# Tuning a minibinder against an FMN-binding domain

A tyrosine on one of the target's helices lay at this binding site, along with a proline, an isoleucine, several polar and acidic residues and a neighboring loop. The target was an FMN-binding domain-containing protein from Actinomycetes, possibly just one domain of it.

Target sequence: MIDGATEDTRYGPVQVEVTFAGKKITAVKTLQSPTGDGRSVQINDYALPILAQEALASQSASIDTVSGATYTSDGYTQSLQSAIDQL

Starting minibinder, 71 residues: SNNGLSREEAEKEIKAAFKELEEVLKKNGRSESFARDMRDAGRRLARLWRRGHISIRQFRELFRRVIKFAQ

Computed backbone of the complex, before any changes:
Amino acid sequence: MIDGATEDTRYGPVQVEVTFAGKKITAVKTLQSPTGDGRSVQINDYALPILAQEALASQSASIDTVSGATYTSDGYTQSLQSAIDQL
Amino acid sequence: SNNGLSREEAEKEIKAAFKELEEVLKKNGRSESFARDMRDAGRRLARLWRRGHISIRQFRELFRRVIKFAQ
């Protein structure tokens, strides 16, 4: 497992942990996500699973932002790319 | 995998999920831009299912989160 960099966003930190089998991404776990208010928590609840599944499907950090969750999506993608770069 | 019955049954369930999303969006008076965003999230989940990346059970679980956020 490789931890990505913690990415500071306007609404708080985002960090992922990536599990690899060889060069294949097998899981993406969120270690930190913005928790500053109820809106941020609700956004994380729907957006983080979508981002994880699309990362697995594409085997990359080149995934689209989730509409309505731009800051979380950007932080997620940057942390994910950081973990991939350490492989 | 699906329930092992048919793709047609899964597609019917997906169609019903989008119908429920539309009803929730209307009931809660959501703006057109918000509604467009939620439909996009739903379509991304449907695409993941169609391409075999998630099962119909996973689709159902994730789509429920979209509906919850739309409320």
């Amino acid at each position: 497992m490789i931890d990505g960099a913690t990415e500071d966003t306007r609404y708080g930190p985002v960090q992922v942990e990536v599990t690899f089998a060889g060069k294949k991404i097998t899981a993406v776990k969120t270690l930190q996500s913005p928790t500053g208010d109820g809106r941020s928590v609700q956004i994380n609840d729907y957006a983080l699973p979508i981002l994880a599944q699309e990362a697995l499907a594409s085997q990359s950090a080149s995934i689209d932002t989730v509409s309505g969750a731009t800051y979380t999506s950007d932080g997620y993608t940057q942390s994910l790319q950081s973990a991939i770069d350490q492989l | 995998s699906n329930n092992g019955l048919s793709r047609e049954e899964a597609e019917k369930e997906i169609k019903a999920a989008f119908k429920e999303l539309e009803e929730v969006l209307k009931k809660n008076g959501r703006s057109e831009s918000f509604a467009r965003d939620m439909r996009d999230a739903g379509r991304r989940l449907a695409r993941l299912w169609r391409r075999g990346h998630i099962s119909i059970r996973q689709f159902r679980e994730l789509f429920r989160r979209v509906i919850k956020f739309a409320q």

All structures and effects on binding described here came from computation, not from experiments.

The binder approached the site with its second and third helices and the loop between them. Each variant was built on and compared with the template, meaning the best design up to that point. Mutations always refer to the binder.

## 1. K26R and L62Q

The binder's K26, in helix 1, had no lasting target contact, while L62, in helix 3, rested on target P49. The double mutant ranked about level with the template and was not kept. Q62 still lay against P49, and R26 stayed off the interface. Glutamine's methylene groups could probably cover the proline much as leucine did.

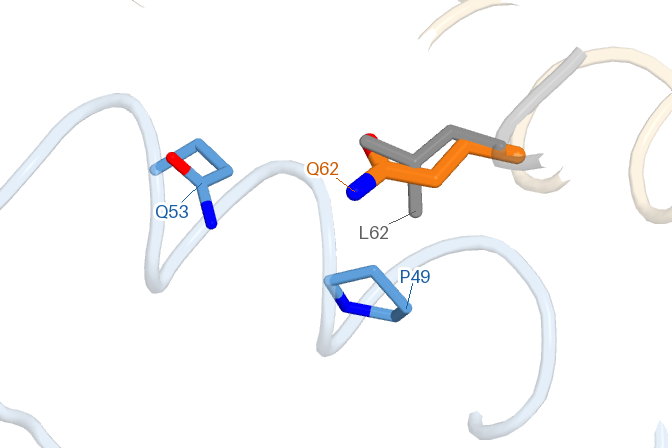
L62Q near target P49 and Q53, with the old side chain in gray, the new one in orange and target residues in blue. Only one of the repeated predictions is pictured each time, with dashes for its possible hydrogen bonds; a bond that most other predictions lack is treated as absent in the text.

## 2. D40V

In binder helix 2, D40 formed a hydrogen bond with S67 in the target's loop. Predicted affinity was essentially unchanged with valine, so the template stayed. V40 only grazed S67, while binder A41 and V66 picked up target Y46. Either the hydrogen bond was worth little or the shifted packing compensated.

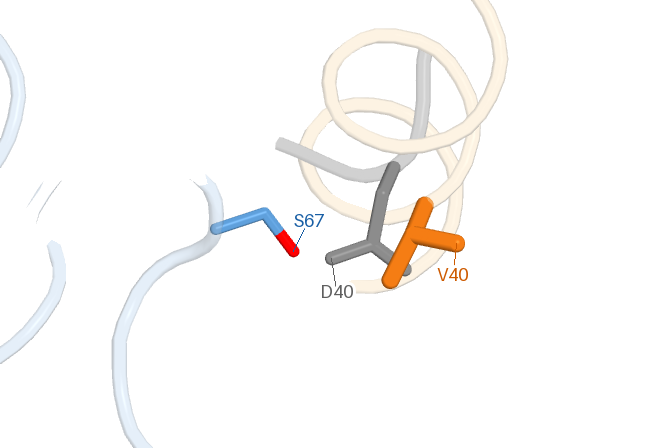
D40V beside target S67.

## 3. H53L

H53, in the loop joining binder helices 2 and 3, leaned on target A57. Leucine was predicted to impair binding and was dropped. No reliable pose emerged, so it was unclear whether histidine's flat shape, its polarity or its effect on the loop mattered.

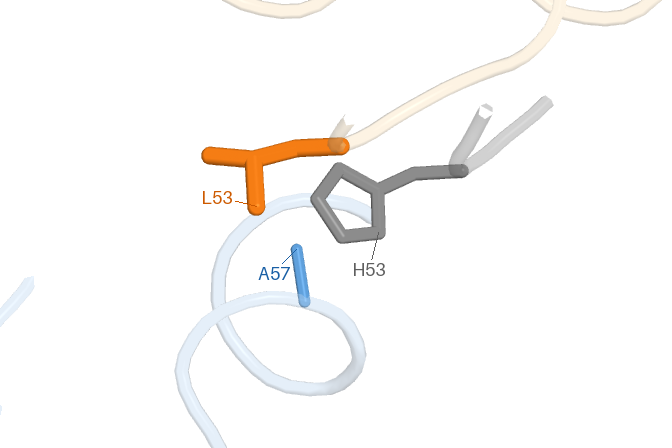
H53L beside target A57.

## 4. L48N and L62Y

Binder L48, in helix 2, lay across target Q53 and E54, and L62 covered target P49. This pair ranked lower. The variant could not be placed with confidence, and neither mutation could be blamed alone: one shortened a nonpolar side chain and made it polar, while the other added a bulky ring.

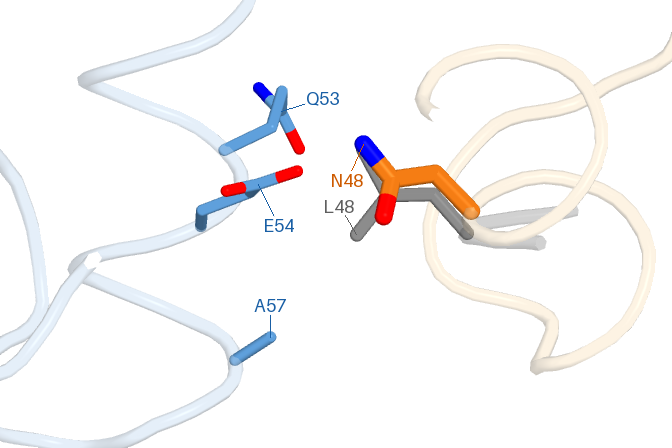
L48N with target Q53, E54 and A57.

## 5. R44K and L48I

From binder helix 2, R44 formed a salt bridge with target E54, hydrogen-bonded to the backbone of target D64 and T65, and touched target V66. Binder L48 contacted target Q53 and E54. These conservative mutations were computed to be unfavorable together.

K44 still touched E54 and bonded to the T65 backbone, but the salt bridge and the D64 bond were gone. I48, which branches closer to the backbone than leucine, kept only Q53. Either mutation could have been responsible.

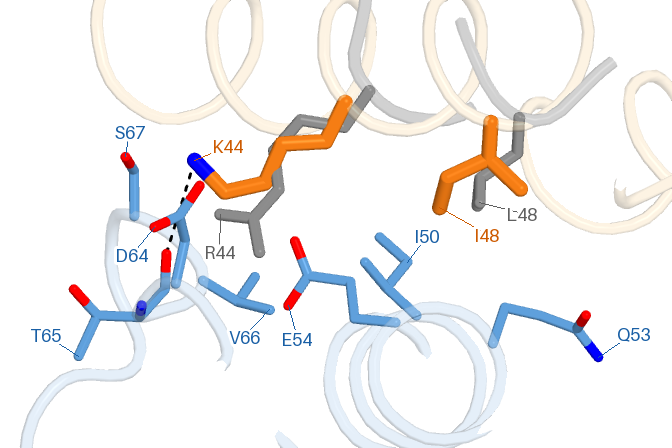
R44K and L48I among target I50, Q53, E54 and D64 through S67.

## 6. R44I

Here binder R44, with its links to target E54 and the adjacent loop, was replaced alone. The result was a predicted loss. I44 lay against E54 but could offer no side-chain hydrogen bond, and a new salt bridge from binder R47 to target D64 did not rescue it. A carboxylate and nearby backbone groups probably called for a polar partner.

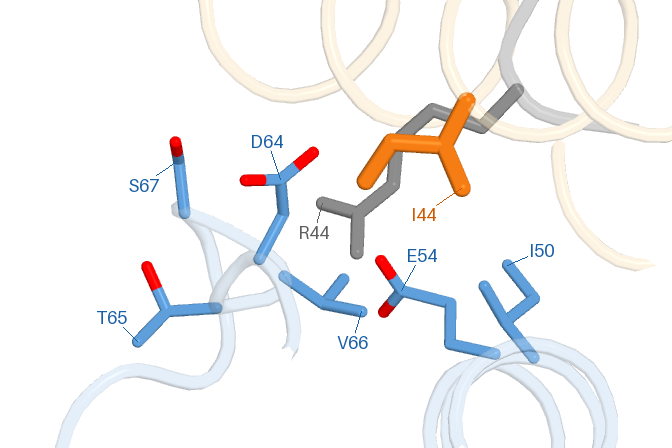
R44I facing target I50, E54 and D64 through S67.

## 7. R65Y

R65, in binder helix 3, held target D45 through a salt bridge and a backbone hydrogen bond, and lay along D45 and Y46. The tyrosine variant ranked lower. Its pose was uncertain, but losing a flexible, positive partner for the aspartate was a plausible cause.

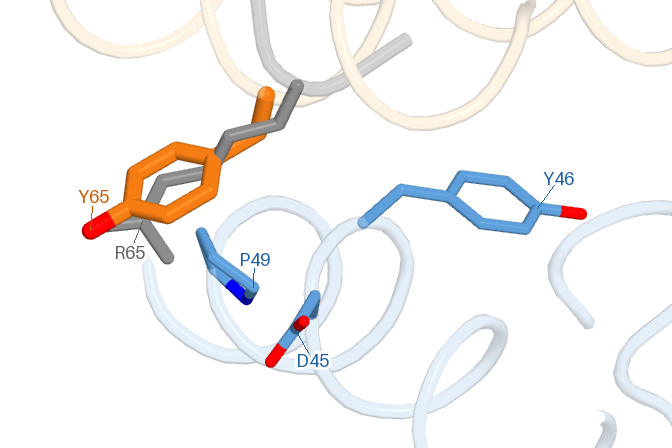
R65Y near target D45, Y46 and P49.

## 8. Q58L

Binder Q58, in helix 3, only brushed target Q53. Leucine was predicted to improve binding, and this variant became the template. L58 settled against Q53, and binder R44 added packing with target D64. Although glutamine has a polar tip, its stem is hydrocarbon, which likely gave leucine a useful surface to cover.

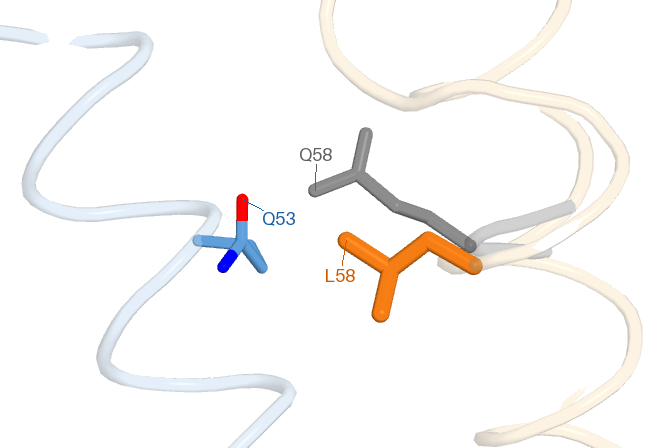
Q58L beside target Q53.

## 9. K15E

K15, in binder helix 1, made no persistent contact with the target. Reversing its charge was computed to be about neutral, and the mutation was not retained. E15 also stayed clear of the target, consistent with a position that had little say in the interface.

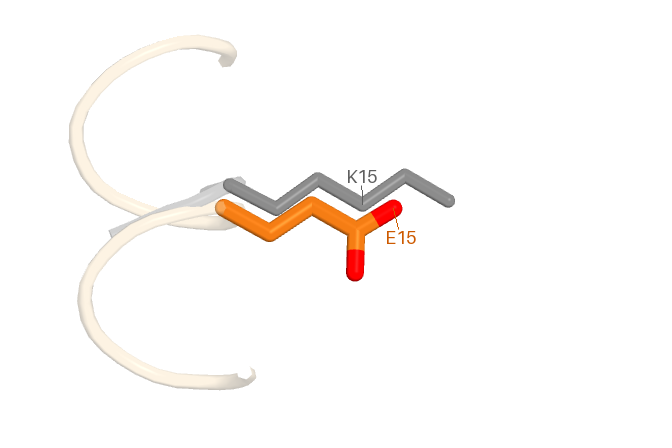
K15E, with no target residue close enough to show.

## 10. D37Q and L62Y

Binder D37, in helix 2, sat against target S67, and L62 against target P49. Predicted affinity was far lower for this combination, which gave no dependable pose. Both variants containing L62Y had now fallen behind, raising the suspicion of crowding near the proline, but tyrosine was never tested there alone.

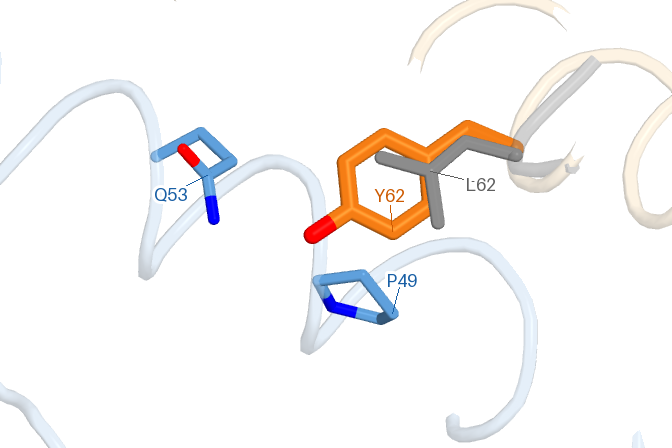
L62Y near target P49 and Q53, with the variant overlaid on the earlier design's pose.

## 11. R44Q

In the current template, binder R44 paired with target E54 and reached across target D64, T65 and V66. Glutamine brought a large predicted gain and was carried forward with Q58L.

Q44 hydrogen-bonded to E54 and nestled against both E54 and target I50. Elsewhere, binder D37 reached target G68 and binder R65 reached target P49, although binder D40 lost its bond to target S67. The salt bridge was evidently dispensable. A compact amide may have let the helices seat better while still satisfying the carboxylate, which isoleucine could not do.

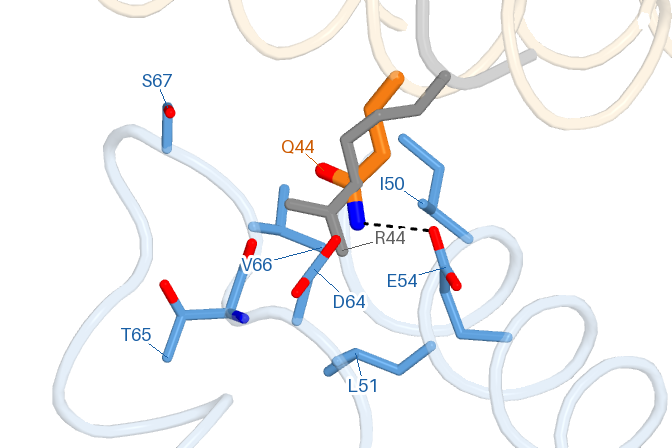
R44Q among target I50, L51, E54 and D64 through S67.

## 12. L48N and I54A

Binder L48 now rested on target E54, and binder I54, in the connecting loop, on target Q53. Shrinking both was computed to be strongly unfavorable. N48 hydrogen-bonded to Q53 and E54 and lay against Q53, whereas A54 hardly reached Q53. The new bonds apparently could not repay the lost nonpolar bulk, though each mutation's share was unknown.

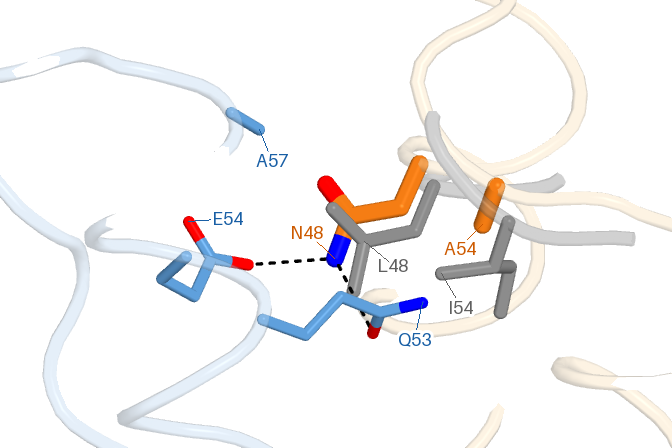
L48N and I54A facing target Q53, E54 and A57.

## 13. L48K

This mutation put a positive charge where binder L48 met target E54. The variant ranked far lower and yielded no trustworthy pose. Since nothing else had changed, it suggested that leucine's branched, nonpolar shape mattered more than a charge complementary to the glutamate.

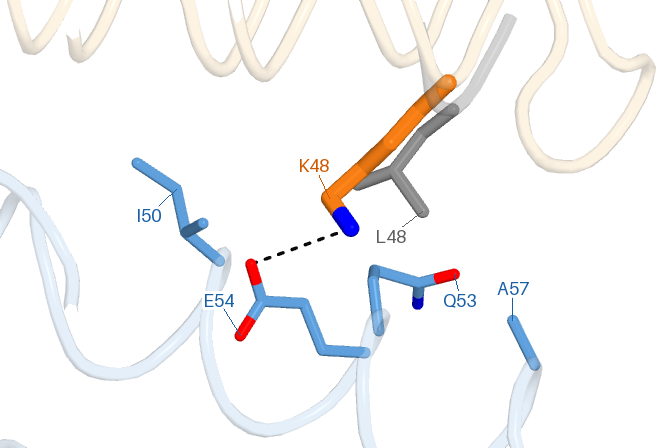
L48K near target I50, Q53, E54 and A57.

## 14. Q44F and R65L

Binder Q44 touched target I50 and hydrogen-bonded to target E54, while binder R65 gripped target D45 and lay over Y46 and P49. Making both hydrophobic produced a large predicted loss. No convincing complex was modelled. Each mutation removed a polar partner for a target carboxylate, so either or both could have contributed.

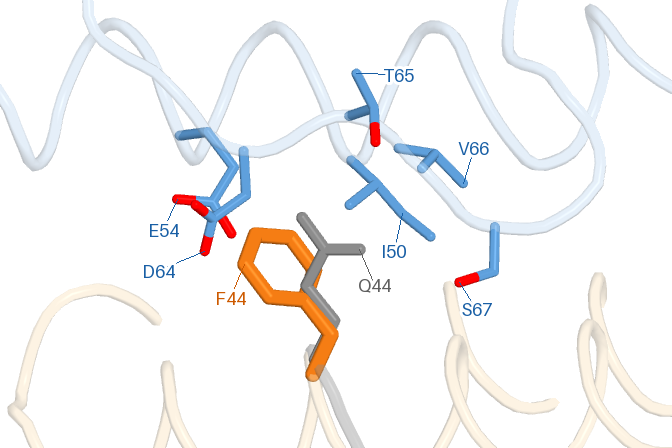
Q44F near target I50, E54 and D64 through S67, with the variant superimposed on the earlier design's pose.

## 15. L48T and I54S

Binder L48 and I54 supplied nonpolar cover for target E54 and Q53, respectively. Small hydroxyl-bearing replacements were predicted to impair binding severely. The binding pose was unresolved, but the outcome echoed variant 12, again suggesting that this pair needed hydrophobic bulk.

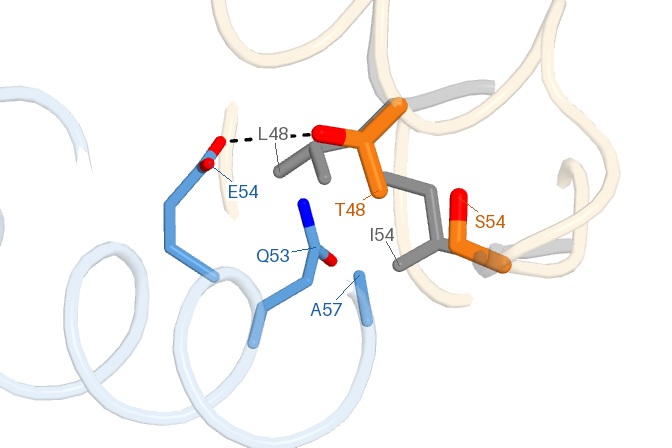
L48T and I54S near target Q53, E54 and A57.

## 16. L5E and F69T

L5, in a loop near the binder's N-terminus, had no stable target contact. Binder F69, at the end of helix 3, spread over target Q42, I43 and Y46. The double mutant ranked higher and became the template.

E5 remained off the interface, and T69 kept only Y46. Binder A41 gained contact with Y46, and binder D40 recovered its hydrogen bond to target S67. Removing the large ring may have let helix 2 settle closer, but a contribution from L5E, which added charge to a loop, could not be excluded.

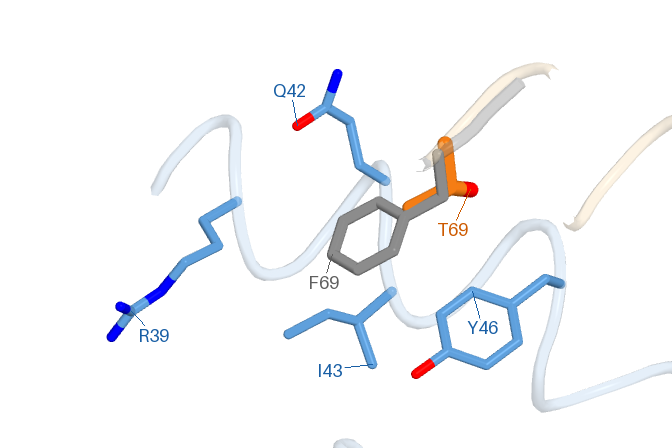
F69T with target R39, Q42, I43 and Y46.

## 17. L48E

Binder L48 still lay on target E54 in the new template. With glutamate, predicted affinity was much lower. E48 scarcely met target E54 and A57, and new contacts from binder F34 to target R39 and binder T69 to the target Q42 backbone did not compensate. Lost packing was the likely cause, perhaps worsened by repulsion between the glutamates.

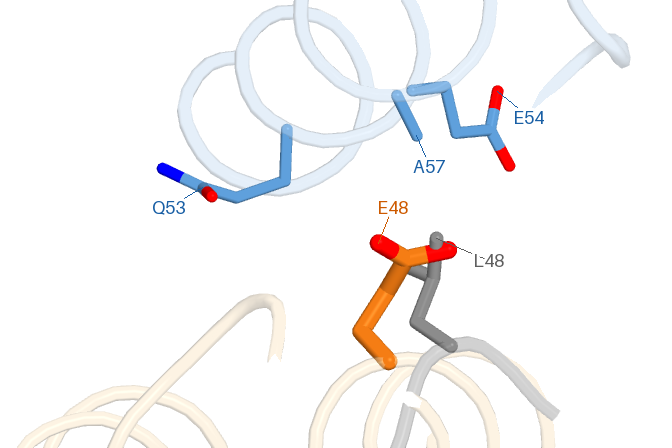
L48E facing target Q53, E54 and A57.

## 18. L48K

Lysine again replaced binder L48 over target E54, now with L5E and F69T present. It was computed to be highly unfavorable here too. This time K48 lay against E54 and formed a salt bridge with it. Contacts around target S67 were rearranged: binder D40 let go, while new hydrogen bonds came from binder Q44 and the D37 backbone. An ion pair apparently could not replace leucine's fit, perhaps because both charges had to shed water.

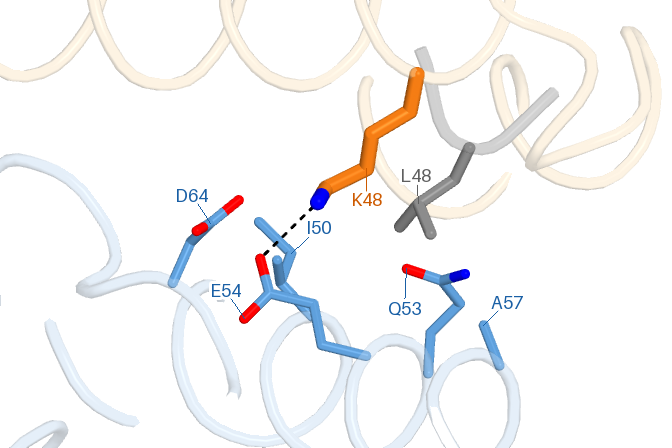
L48K among target I50, Q53, E54, A57 and D64.

## 19. E61K

Although it sat in binder helix 3, E61 had no sustained target contact. Lysine left the ranking about the same, and the template was retained. K61 found no steady partner either, which probably explained the indifference to charge.

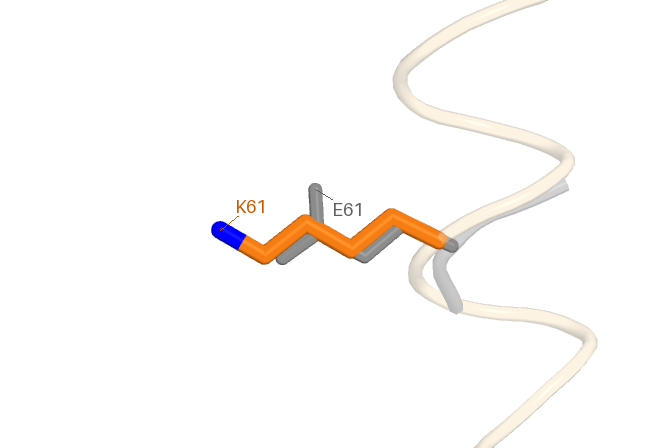
E61K, with no target residue near enough to draw.

## The resulting design

The best design came from variant 16 and carried L5E, R44Q, Q58L and F69T. It ranked far higher than the starting binder, and its interface was predicted with confidence.

Final sequence: SNNGESREEAEKEIKAAFKELEEVLKKNGRSESFARDMRDAGRQLARLWRRGHISIRLFRELFRRVIKTAQ

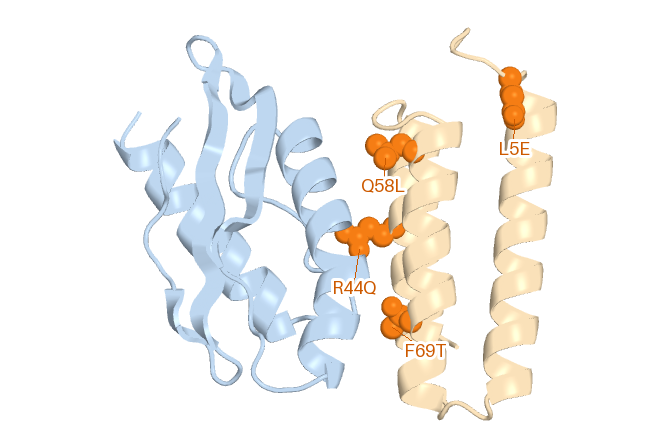
The whole final complex, with the target in pale blue, the binder in pale orange and side chains that differ from the start as orange spheres.

## What this target wants from a binder

The predictions favored nonpolar cover over target Q53 and E54, despite their polar tips. Leucine suited binder positions 48 and 58, with I54 alongside. Every variant replacing L48 ranked lower, even when the newcomer made hydrogen bonds or a salt bridge, although only lysine and glutamate were tested alone.

At binder position 44, the predictions favored glutamine, a compact, neutral side chain that touched target I50 and, in the final model, hydrogen-bonded to target E54 and the T65 backbone. They also favored keeping binder R65 opposite target D45 and binder H53 beside target A57.

Target Y46 was surrounded by binder M38, A41, R65, V66 and T69, so a large ring at position 69 appeared unnecessary. Binder L45 covered target I50, and binder D37 and D40 met target S67. Valine at binder position 40 was tolerated, as was glutamine at 62 in a double mutant, and charge reversals at 15 and 61 made little predicted difference.

The changes to avoid, by these predictions, were charges at binder position 48, small polar replacements across 48 and 54, purely hydrophobic side chains at 44, loss of R65 and, less certainly, tyrosine at 62.